A binder for this site faces a problem of mixed chemistry. Across a few strands and their connecting loops, long charged side chains of both signs lie among small polar and nonpolar ones. Burying a charge costs it its water, so a binder must supply polar partners while also fitting the surface.

The target was a 2Fe-2S ferredoxin-type domain-containing protein from a Gammaproteobacteria bacterium, and the binder was a nanobody. All structures and changes in binding described here were computed predictions, and none was measured.

Target sequence: MDGTFTVRLRKSGQTVEVGPDESILTALNRIGVHHPSSCWGGMCGVCLARVASGDPDHRDFILNERERQSKLIVLCCSRSLSPVLELDL

Starting nanobody: EVQLLESGGGLVQPGGSLRLSCAASGRNFRTYIMAWFRQAPGKERELVSEIYESGRTDYADSVKGRFTISRDNSKNTLYLQMNSLKPEDTAVYYCNALIEERRRIRNYWGQGTLVTVSS

The two are predicted to dock like this:
């Protein structure tokens, strides 16, 4: 069962709780944080961010292992294994 | 409820140094993710430095090499040593803590301490 975890936007210090019924992307939009220019041209519909700390629960079918080791996460579908996931946003 | 109280701010000349302290209440201080943020007049609050339970530290590019974050778990105190201060470092500095309480993550802020760098 998916649980709730907290996302910390490290650059601003904002936090948002991500519930089991929503994506990280939806939770960010809910608090008025839009992810500008996060879709890099050919990756339309995929919102990428870099993980500053925490343990991502990758649920995408887009990132390869090298990209995941480079601390990338897909915000529209992936979650967190740790109680806090910090993003470099 | 955790309380954070900053101290050590003041007026200093360019090139000078200050050491900020943040006294934290609460039991499991060593497990807190602690950070310093700052807010200059007319600007948004920005990360200065962060320290994790593991001892890993991160710094904003603008302060790297000049500022050092540290913590003393025996005194429940976070520090920021600020060297080679510049006028652009003028801001209110805030202590921040992310703390797990009752299976929830809480985001606590201090009230801030003013640092003014001016001749």

Numbering runs sequentially along each chain rather than following an antibody scheme. In the starting model, the binder's CDR2 faced target Arg8, Arg10 and Glu86, while CDR3 lay across target Thr6, Arg8, Thr15, Glu17 and Val84. Framework residues covered the target's Arg10 to Gly13 turn. Every substitution was made in the binder, and each variant was built on and compared with the best design so far, the current lead.

## Variant 1: Leu98→Asn

Leu98, in CDR3, rested against target Arg8 and Val84. The calculation strongly disfavored replacing it with asparagine, and no reliable pose emerged. In this background, the interface may have depended on leucine's nonpolar bulk against valine and the arginine's hydrocarbon stem.

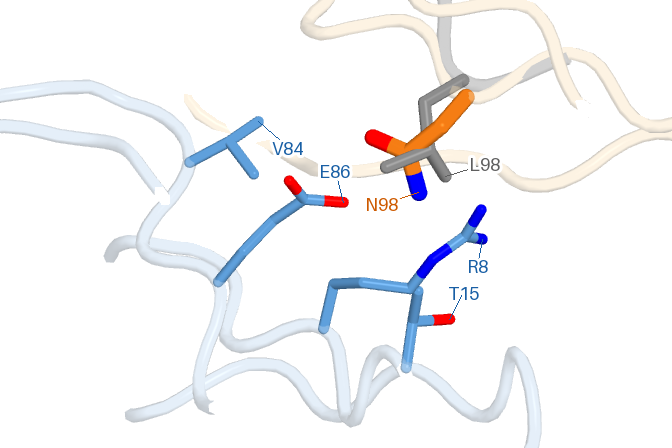
Leu98→Asn laid onto the earlier pose, with the old side chain gray, the new one orange, and target Arg8, Thr15, Val84 and Glu86 blue. The close-ups each come from a single predicted structure, whose polar contacts are dashed; the description keeps to bonds found in a majority of the models.

## Variant 2: Tyr59→Phe

Tyr59, in CDR2, had no persistent contact with the target. The predicted effect of removing its hydroxyl was positive, and this variant became the current lead. Phe59 made no lasting contact either, so the contacts do not explain the gain.

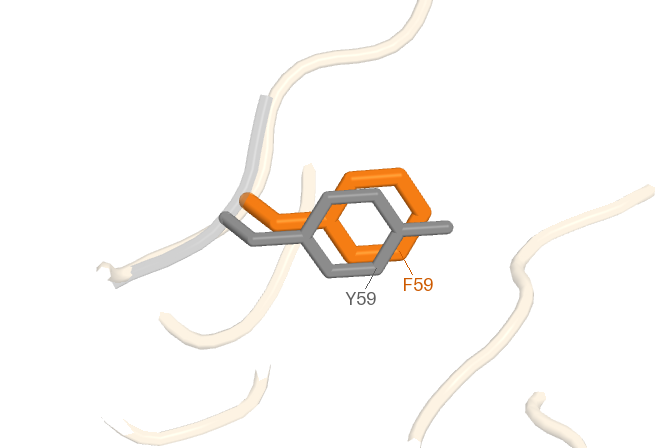
Tyr59→Phe, with no target residue near enough to be drawn.

## Variant 3: Tyr52→Lys, Asp58→Arg, Asn96→Val

In CDR2, Tyr52 hydrogen-bonded to target Arg10 and Glu86 and touched Ser53, while Asp58 formed a salt bridge with Arg10. Asn96, in CDR3, hydrogen-bonded to target Arg8. The combination was heavily disfavored by the calculation and could not be placed with confidence. Two new positive charges near Arg10 and a lost partner for Arg8 are plausible, though inseparable, causes.

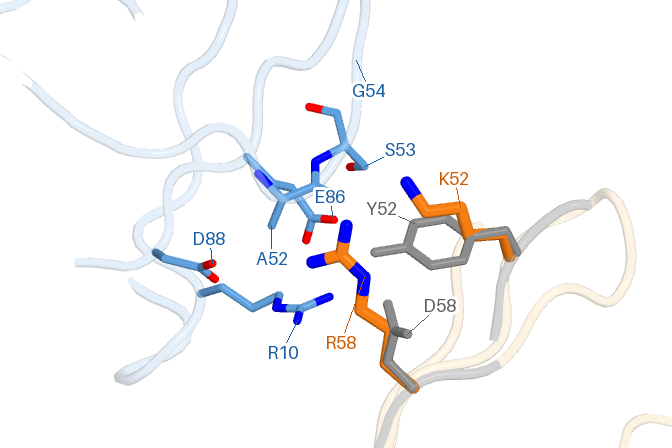
Tyr52→Lys and Asp58→Arg laid onto the earlier pose, near target Arg10, Ser53 and Glu86.

## Variant 4: Tyr52→Trp, Asn96→Ile, Arg104→Ala

Tyr52 bonded to target Arg10 and Glu86, Asn96 to target Arg8, and CDR3's Arg104 paired with target Glu17. The predicted effect was strongly negative, with no dependable pose. Four charged target residues stood to lose their partners at once, which was probably too much.

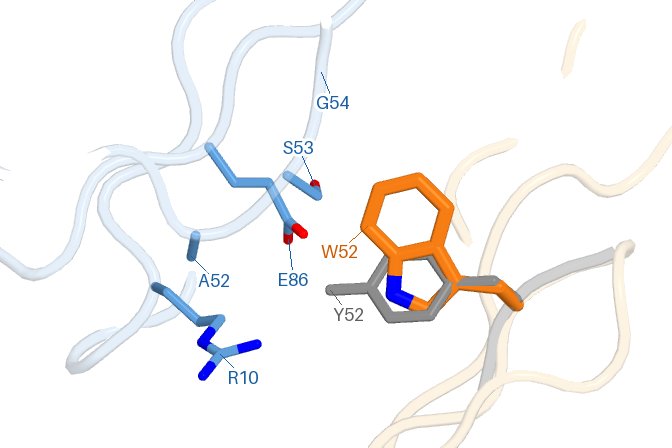
Tyr52→Trp laid onto the earlier pose, beside target Arg10, Ser53 and Glu86.

## Variant 5: Leu98→Asn

This substitution was tried again, now alongside Phe59, in a lead where Leu98 touched only target Arg8. It was once more sharply disfavored by the calculation, and the pose was uncertain. Phe59 apparently did not offset the loss of leucine.

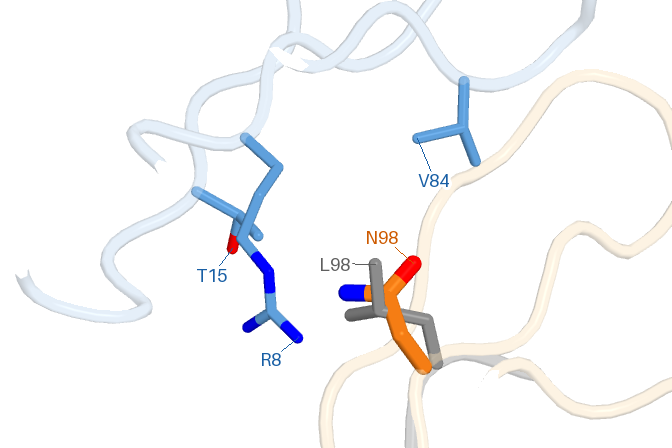
Leu98→Asn laid onto the earlier pose, among target Arg8, Thr15 and Val84.

## Variant 6: Asn107→Trp

Asn107, in CDR3, hydrogen-bonded to the backbone of target Gly13 and to Thr15, which it also lay against. Tryptophan had a large negative predicted effect and left no credible pose. Its rigid ring probably could neither fit so close to the target backbone nor reproduce the small amide's bonds.

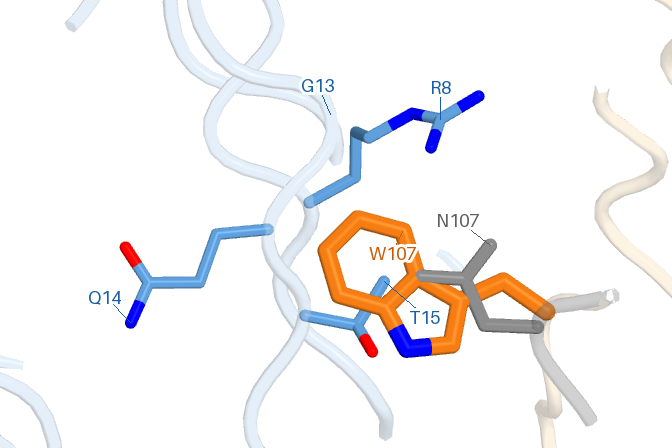
Asn107→Trp laid onto the earlier pose, next to target Gly13, Gln14 and Thr15.

## Variant 7: Leu98→Val

Leu98 leaned on target Arg8, and valine offered a shorter, still nonpolar side chain. The calculation disfavored it by a wide margin, without settling on a pose. Hydrophobicity alone was evidently insufficient; valine, which branches close to the backbone, may have lacked the reach.

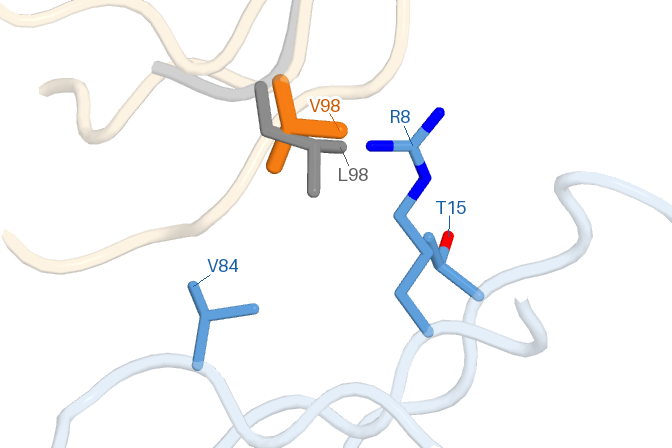
Leu98→Val with target Arg8, Thr15 and Val84.

## Variant 8: Glu50→Asp, Leu98→Asp, Ile105→Tyr

Glu50, in CDR2, formed salt bridges with target Arg8 and Arg10, though it also lay near the like-charged Glu86. Leu98 touched target Arg8, and CDR3's Ile105 nestled against target Thr6, Pro83 and Val84. Together the substitutions were strongly disfavored by the calculation, and no trustworthy pose resulted. Shortened reach, a newly buried charge or a crowding ring could each have contributed.

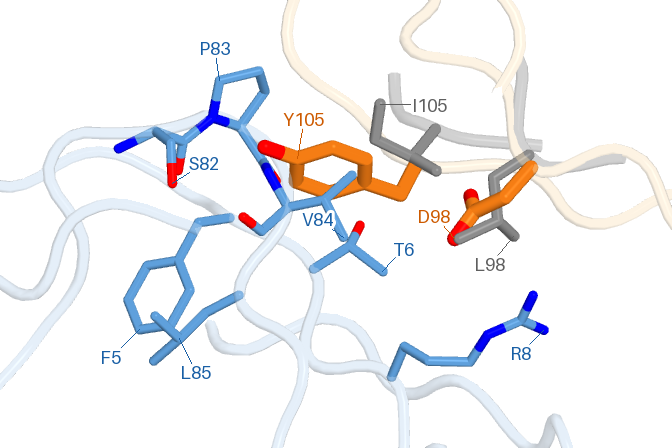
Ile105→Tyr and Leu98→Asp laid onto the earlier pose, near target Thr6, Arg8, Pro83 and Val84.

## Variant 9: Arg56→Ser

Arg56, in CDR2, hydrogen-bonded to the backbone of target Ala52 but sat close to the positive Arg10. The predicted effect was negative. Ser56 made no steady contact, and the salt bridge from binder Glu50 to target Arg10 disappeared too. These losses seem to have outweighed any relief from repulsion.

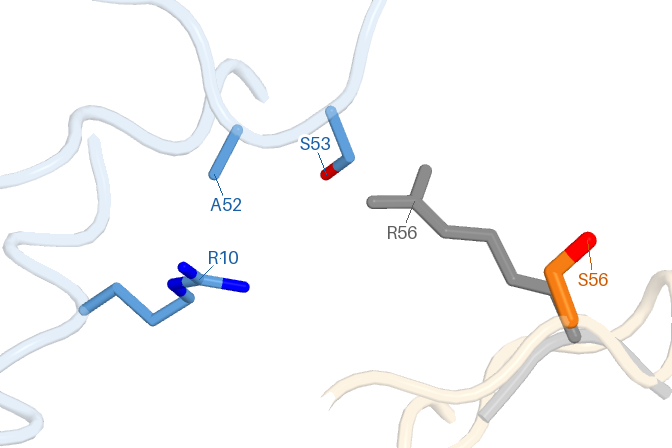
Arg56→Ser beside target Arg10, Ala52 and Ser53.

## Variant 10: Glu53→Asp, Arg56→Ser, Phe59→Tyr

Of these CDR2 residues, only Arg56 engaged the target consistently, bonding to the Ala52 backbone near Arg10. The calculation came out heavily against the set and gave no secure pose. It joined a substitution already disfavored with the reversal of a favored one, so Asp53 need not have been responsible.

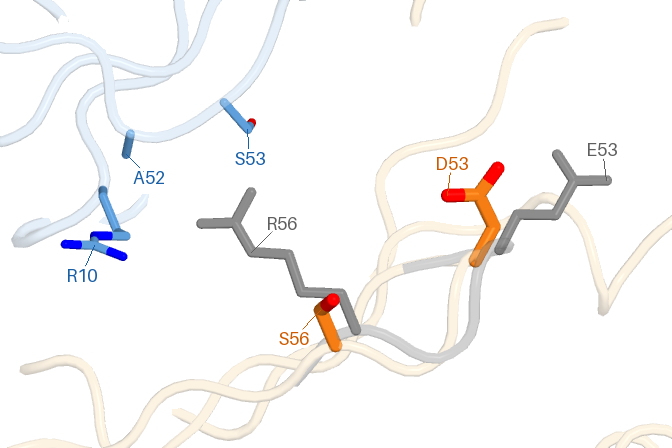
Arg56→Ser and Glu53→Asp near target Arg10, Ala52 and Ser53.

## Variant 11: Glu50→Pro, Tyr52→Asn, Ile105→Thr

Glu50 bridged target Arg8 and Arg10, Tyr52 bonded to target Arg10 and Glu86, and Ile105 covered target Thr6, Pro83 and Val84. The predicted effect was large and negative, and the binder's placement was unreliable. Proline removes both a charge and a backbone hydrogen-bond donor and may have distorted the strand, although its share cannot be isolated.

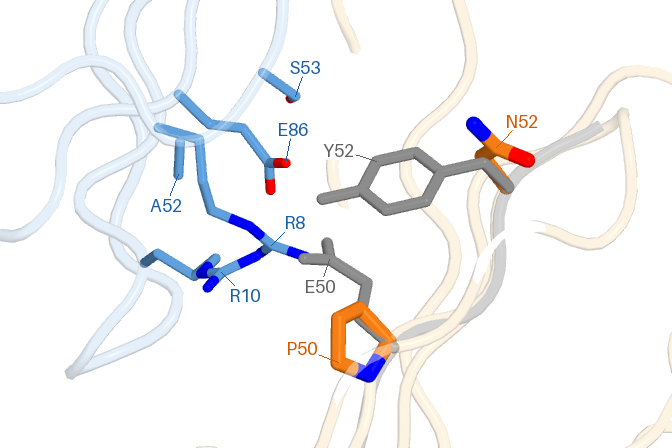
Tyr52→Asn and Glu50→Pro laid onto the earlier pose, facing target Arg8, Arg10 and Glu86.

## Variant 12: Glu50→Asp, Asp58→Glu, Asn107→Asp

Glu50 paired with target Arg8 and Arg10, Asp58 with Arg10, and Asn107 bonded to target Gly13 and Thr15. Though chemically conservative, the trio was strongly disfavored by the calculation and yielded no convincing pose. Salt bridges depend on side-chain length, and aspartate lacks asparagine's hydrogen-bond donor; either could have mattered.

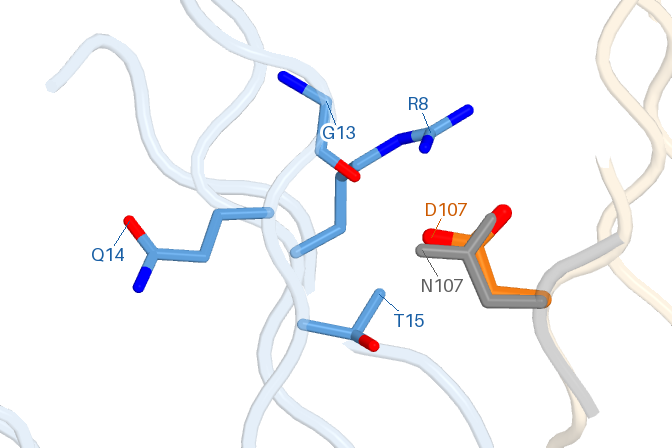
Asn107→Asp laid onto the earlier pose, by target Gly13, Gln14 and Thr15.

## Variant 13: Leu98→Gln

Leu98 lay against target Arg8, and glutamine brought similar bulk with a polar tip. The predicted effect was severely negative, and the pose remained unresolved. Size alone apparently could not stand in for leucine's shape and chemistry in this lead.

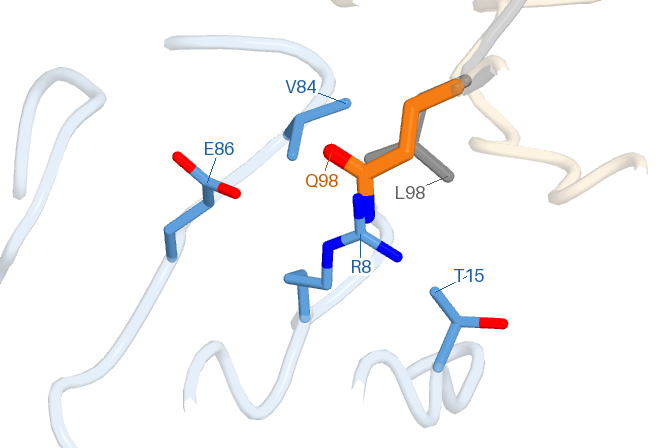
Leu98→Gln laid onto the earlier pose, among target Arg8, Thr15, Val84 and Glu86.

## Variant 14: Tyr52→Met, Glu100→Arg, Ile105→Thr

Tyr52 bonded to target Arg10 and Glu86, CDR3's Glu100 grazed target Pro83, and Ile105 contacted target Thr6, Pro83 and Val84. This variant was disfavored by the calculation.

Met52 only brushed target Ser53 and Glu86. Arg100 settled against Pro83, while Thr105 hydrogen-bonded to Thr6 but let go of Pro83 and Val84. Binder Arg104 also lost its salt bridge to target Glu17, and binder Asn107 its bond to target Thr15. The new contacts presumably did not repay such widespread losses.

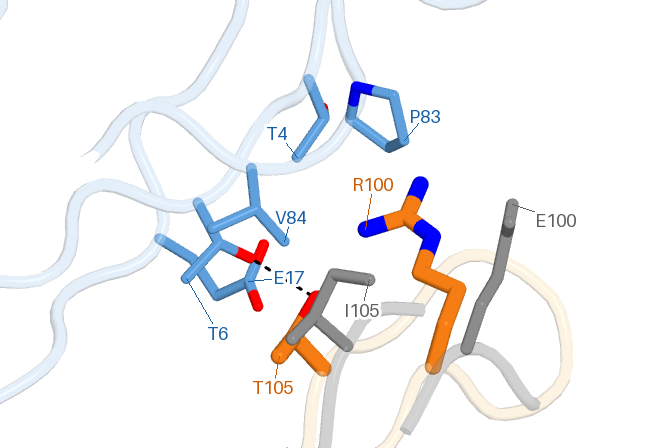
Ile105→Thr and Glu100→Arg near target Thr6, Glu17, Pro83 and Val84.

## Variant 15: Tyr32→His

Tyr32, in CDR1, made no sustained contact with the target. Histidine was favored by the calculation, and the variant became the current lead, retaining Phe59.

His32 lay against target Pro83 and Val84. Binder Ile33 gained contact with target Arg8 and Glu86, and binder Tyr52 now pressed against Glu86. In exchange, binder Phe37 left target Arg8, binder Leu47 lost its backbone bond to target Lys11, and Tyr52 lost its bond to target Arg10. The smaller ring may have let CDR1 approach more closely, reseating the interface slightly.

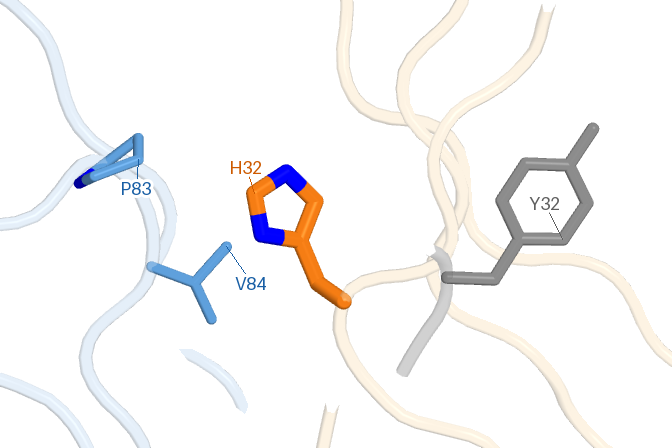
Tyr32→His with target Pro83 and Val84.

## Variant 16: Leu98→Phe

Leu98 now touched target Arg8, Thr15 and Val84. For phenylalanine the predicted effect was strongly negative, with no well-defined pose. The space among those residues was probably too tight for an aromatic ring.

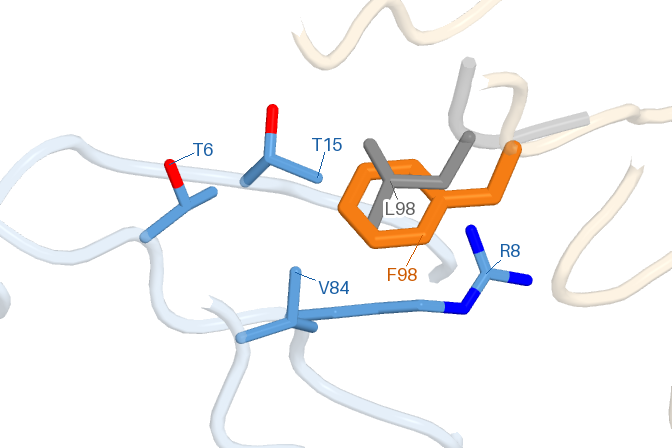
Leu98→Phe amid target Thr6, Arg8, Thr15 and Val84.

## Variant 17: Met34→Gln, Tyr52→Thr, Leu98→Asn

Met34, in CDR1, had no regular target contact. Tyr52 touched target Ser53 and hydrogen-bonded to Glu86, and Leu98 sat among target Arg8, Thr15 and Val84. The calculation favored the combination, and all three substitutions joined His32 and Phe59 in the current lead.

Gln34 stayed clear of the target, Thr52 just skimmed target Ser53, and Asn98 hydrogen-bonded to target Arg8. Binder Phe37 gained contact with target Lys11, and binder Asp58 regained its salt bridge to target Arg10.

Asn98 alone had twice been strongly disfavored, so context evidently mattered. Perhaps His32 and Ile33 now supplied the cover over target Val84 and Arg8 that leucine once gave, freeing position 98 to hydrogen-bond. Gln34 or Thr52 could equally have been involved, and no single substitution can be credited.

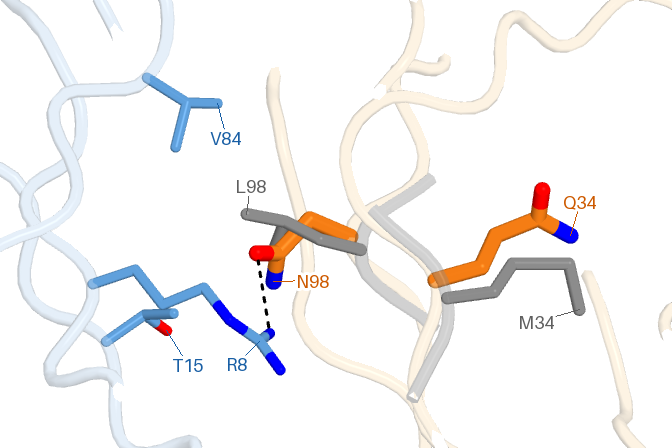
Leu98→Asn and Met34→Gln with target Arg8, Thr15 and Val84.

## Variant 18: Asp58→Arg

Asp58 held a salt bridge with target Arg10. Reversing its charge had a large negative predicted effect. The pose shifted, and Arg58 instead lay against target Ala52 and hydrogen-bonded to its backbone. Turning attraction to Arg10 into repulsion is the likely cause.

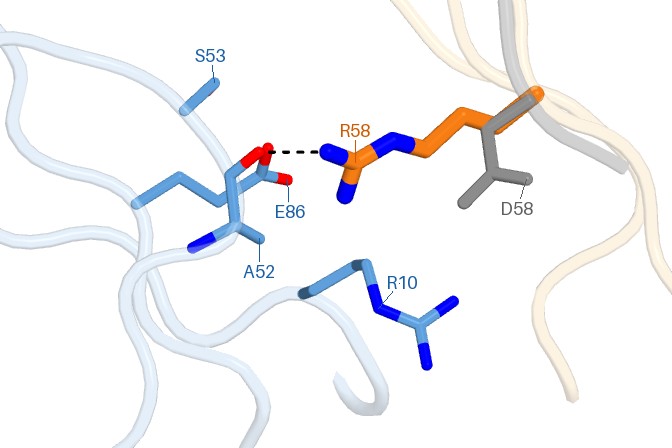
Asp58→Arg near target Arg10, Ala52, Ser53 and Glu86.

## What the target asks of a binder

Variant 17 was the best design overall, carrying Tyr32→His, Met34→Gln, Tyr52→Thr, Tyr59→Phe and Leu98→Asn. The calculation favored it greatly over the start and modelled its interface with confidence.

Final nanobody: EVQLLESGGGLVQPGGSLRLSCAASGRNFRTHIQAWFRQAPGKERELVSEITESGRTDFADSVKGRFTISRDNSKNTLYLQMNSLKPEDTAVYYCNANIEERRRIRNYWGQGTLVTVSS

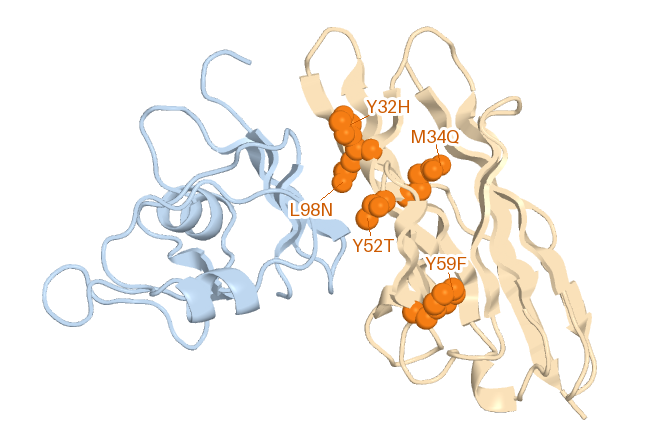
The final complex, with the target pale blue, the binder pale orange and the side chains that differ from the start as orange spheres.

The predictions favor distinct partners for the target's charges. Arg10 took an acid at binder position 58, with Leu47 alongside. Arg8 took neutral hydrogen bonds from binder Asn96 and Asn98, with cover from Ile33, and Glu17 paired with binder Arg104. Binder Glu50 ended without its salt bridges and still near target Glu86, so its final role is uncertain.

On the uncharged surface, the predictions favor close fit: binder His32 and Ile105 over target Pro83 and Val84, a small amide at binder position 107 against target Gly13 and Thr15, and framework Phe37 and Trp109 over the target's Lys11 to Gly13 turn. They also favor Phe59, for reasons the contacts leave open.

They argue against a positive charge at binder position 58, large rings at 98 or 107, shortening Arg56 to serine, and stripping several polar partners at once. At position 98 they favor leucine unless the surroundings change too, since asparagine was favored only in the company of His32, Gln34 and Thr52.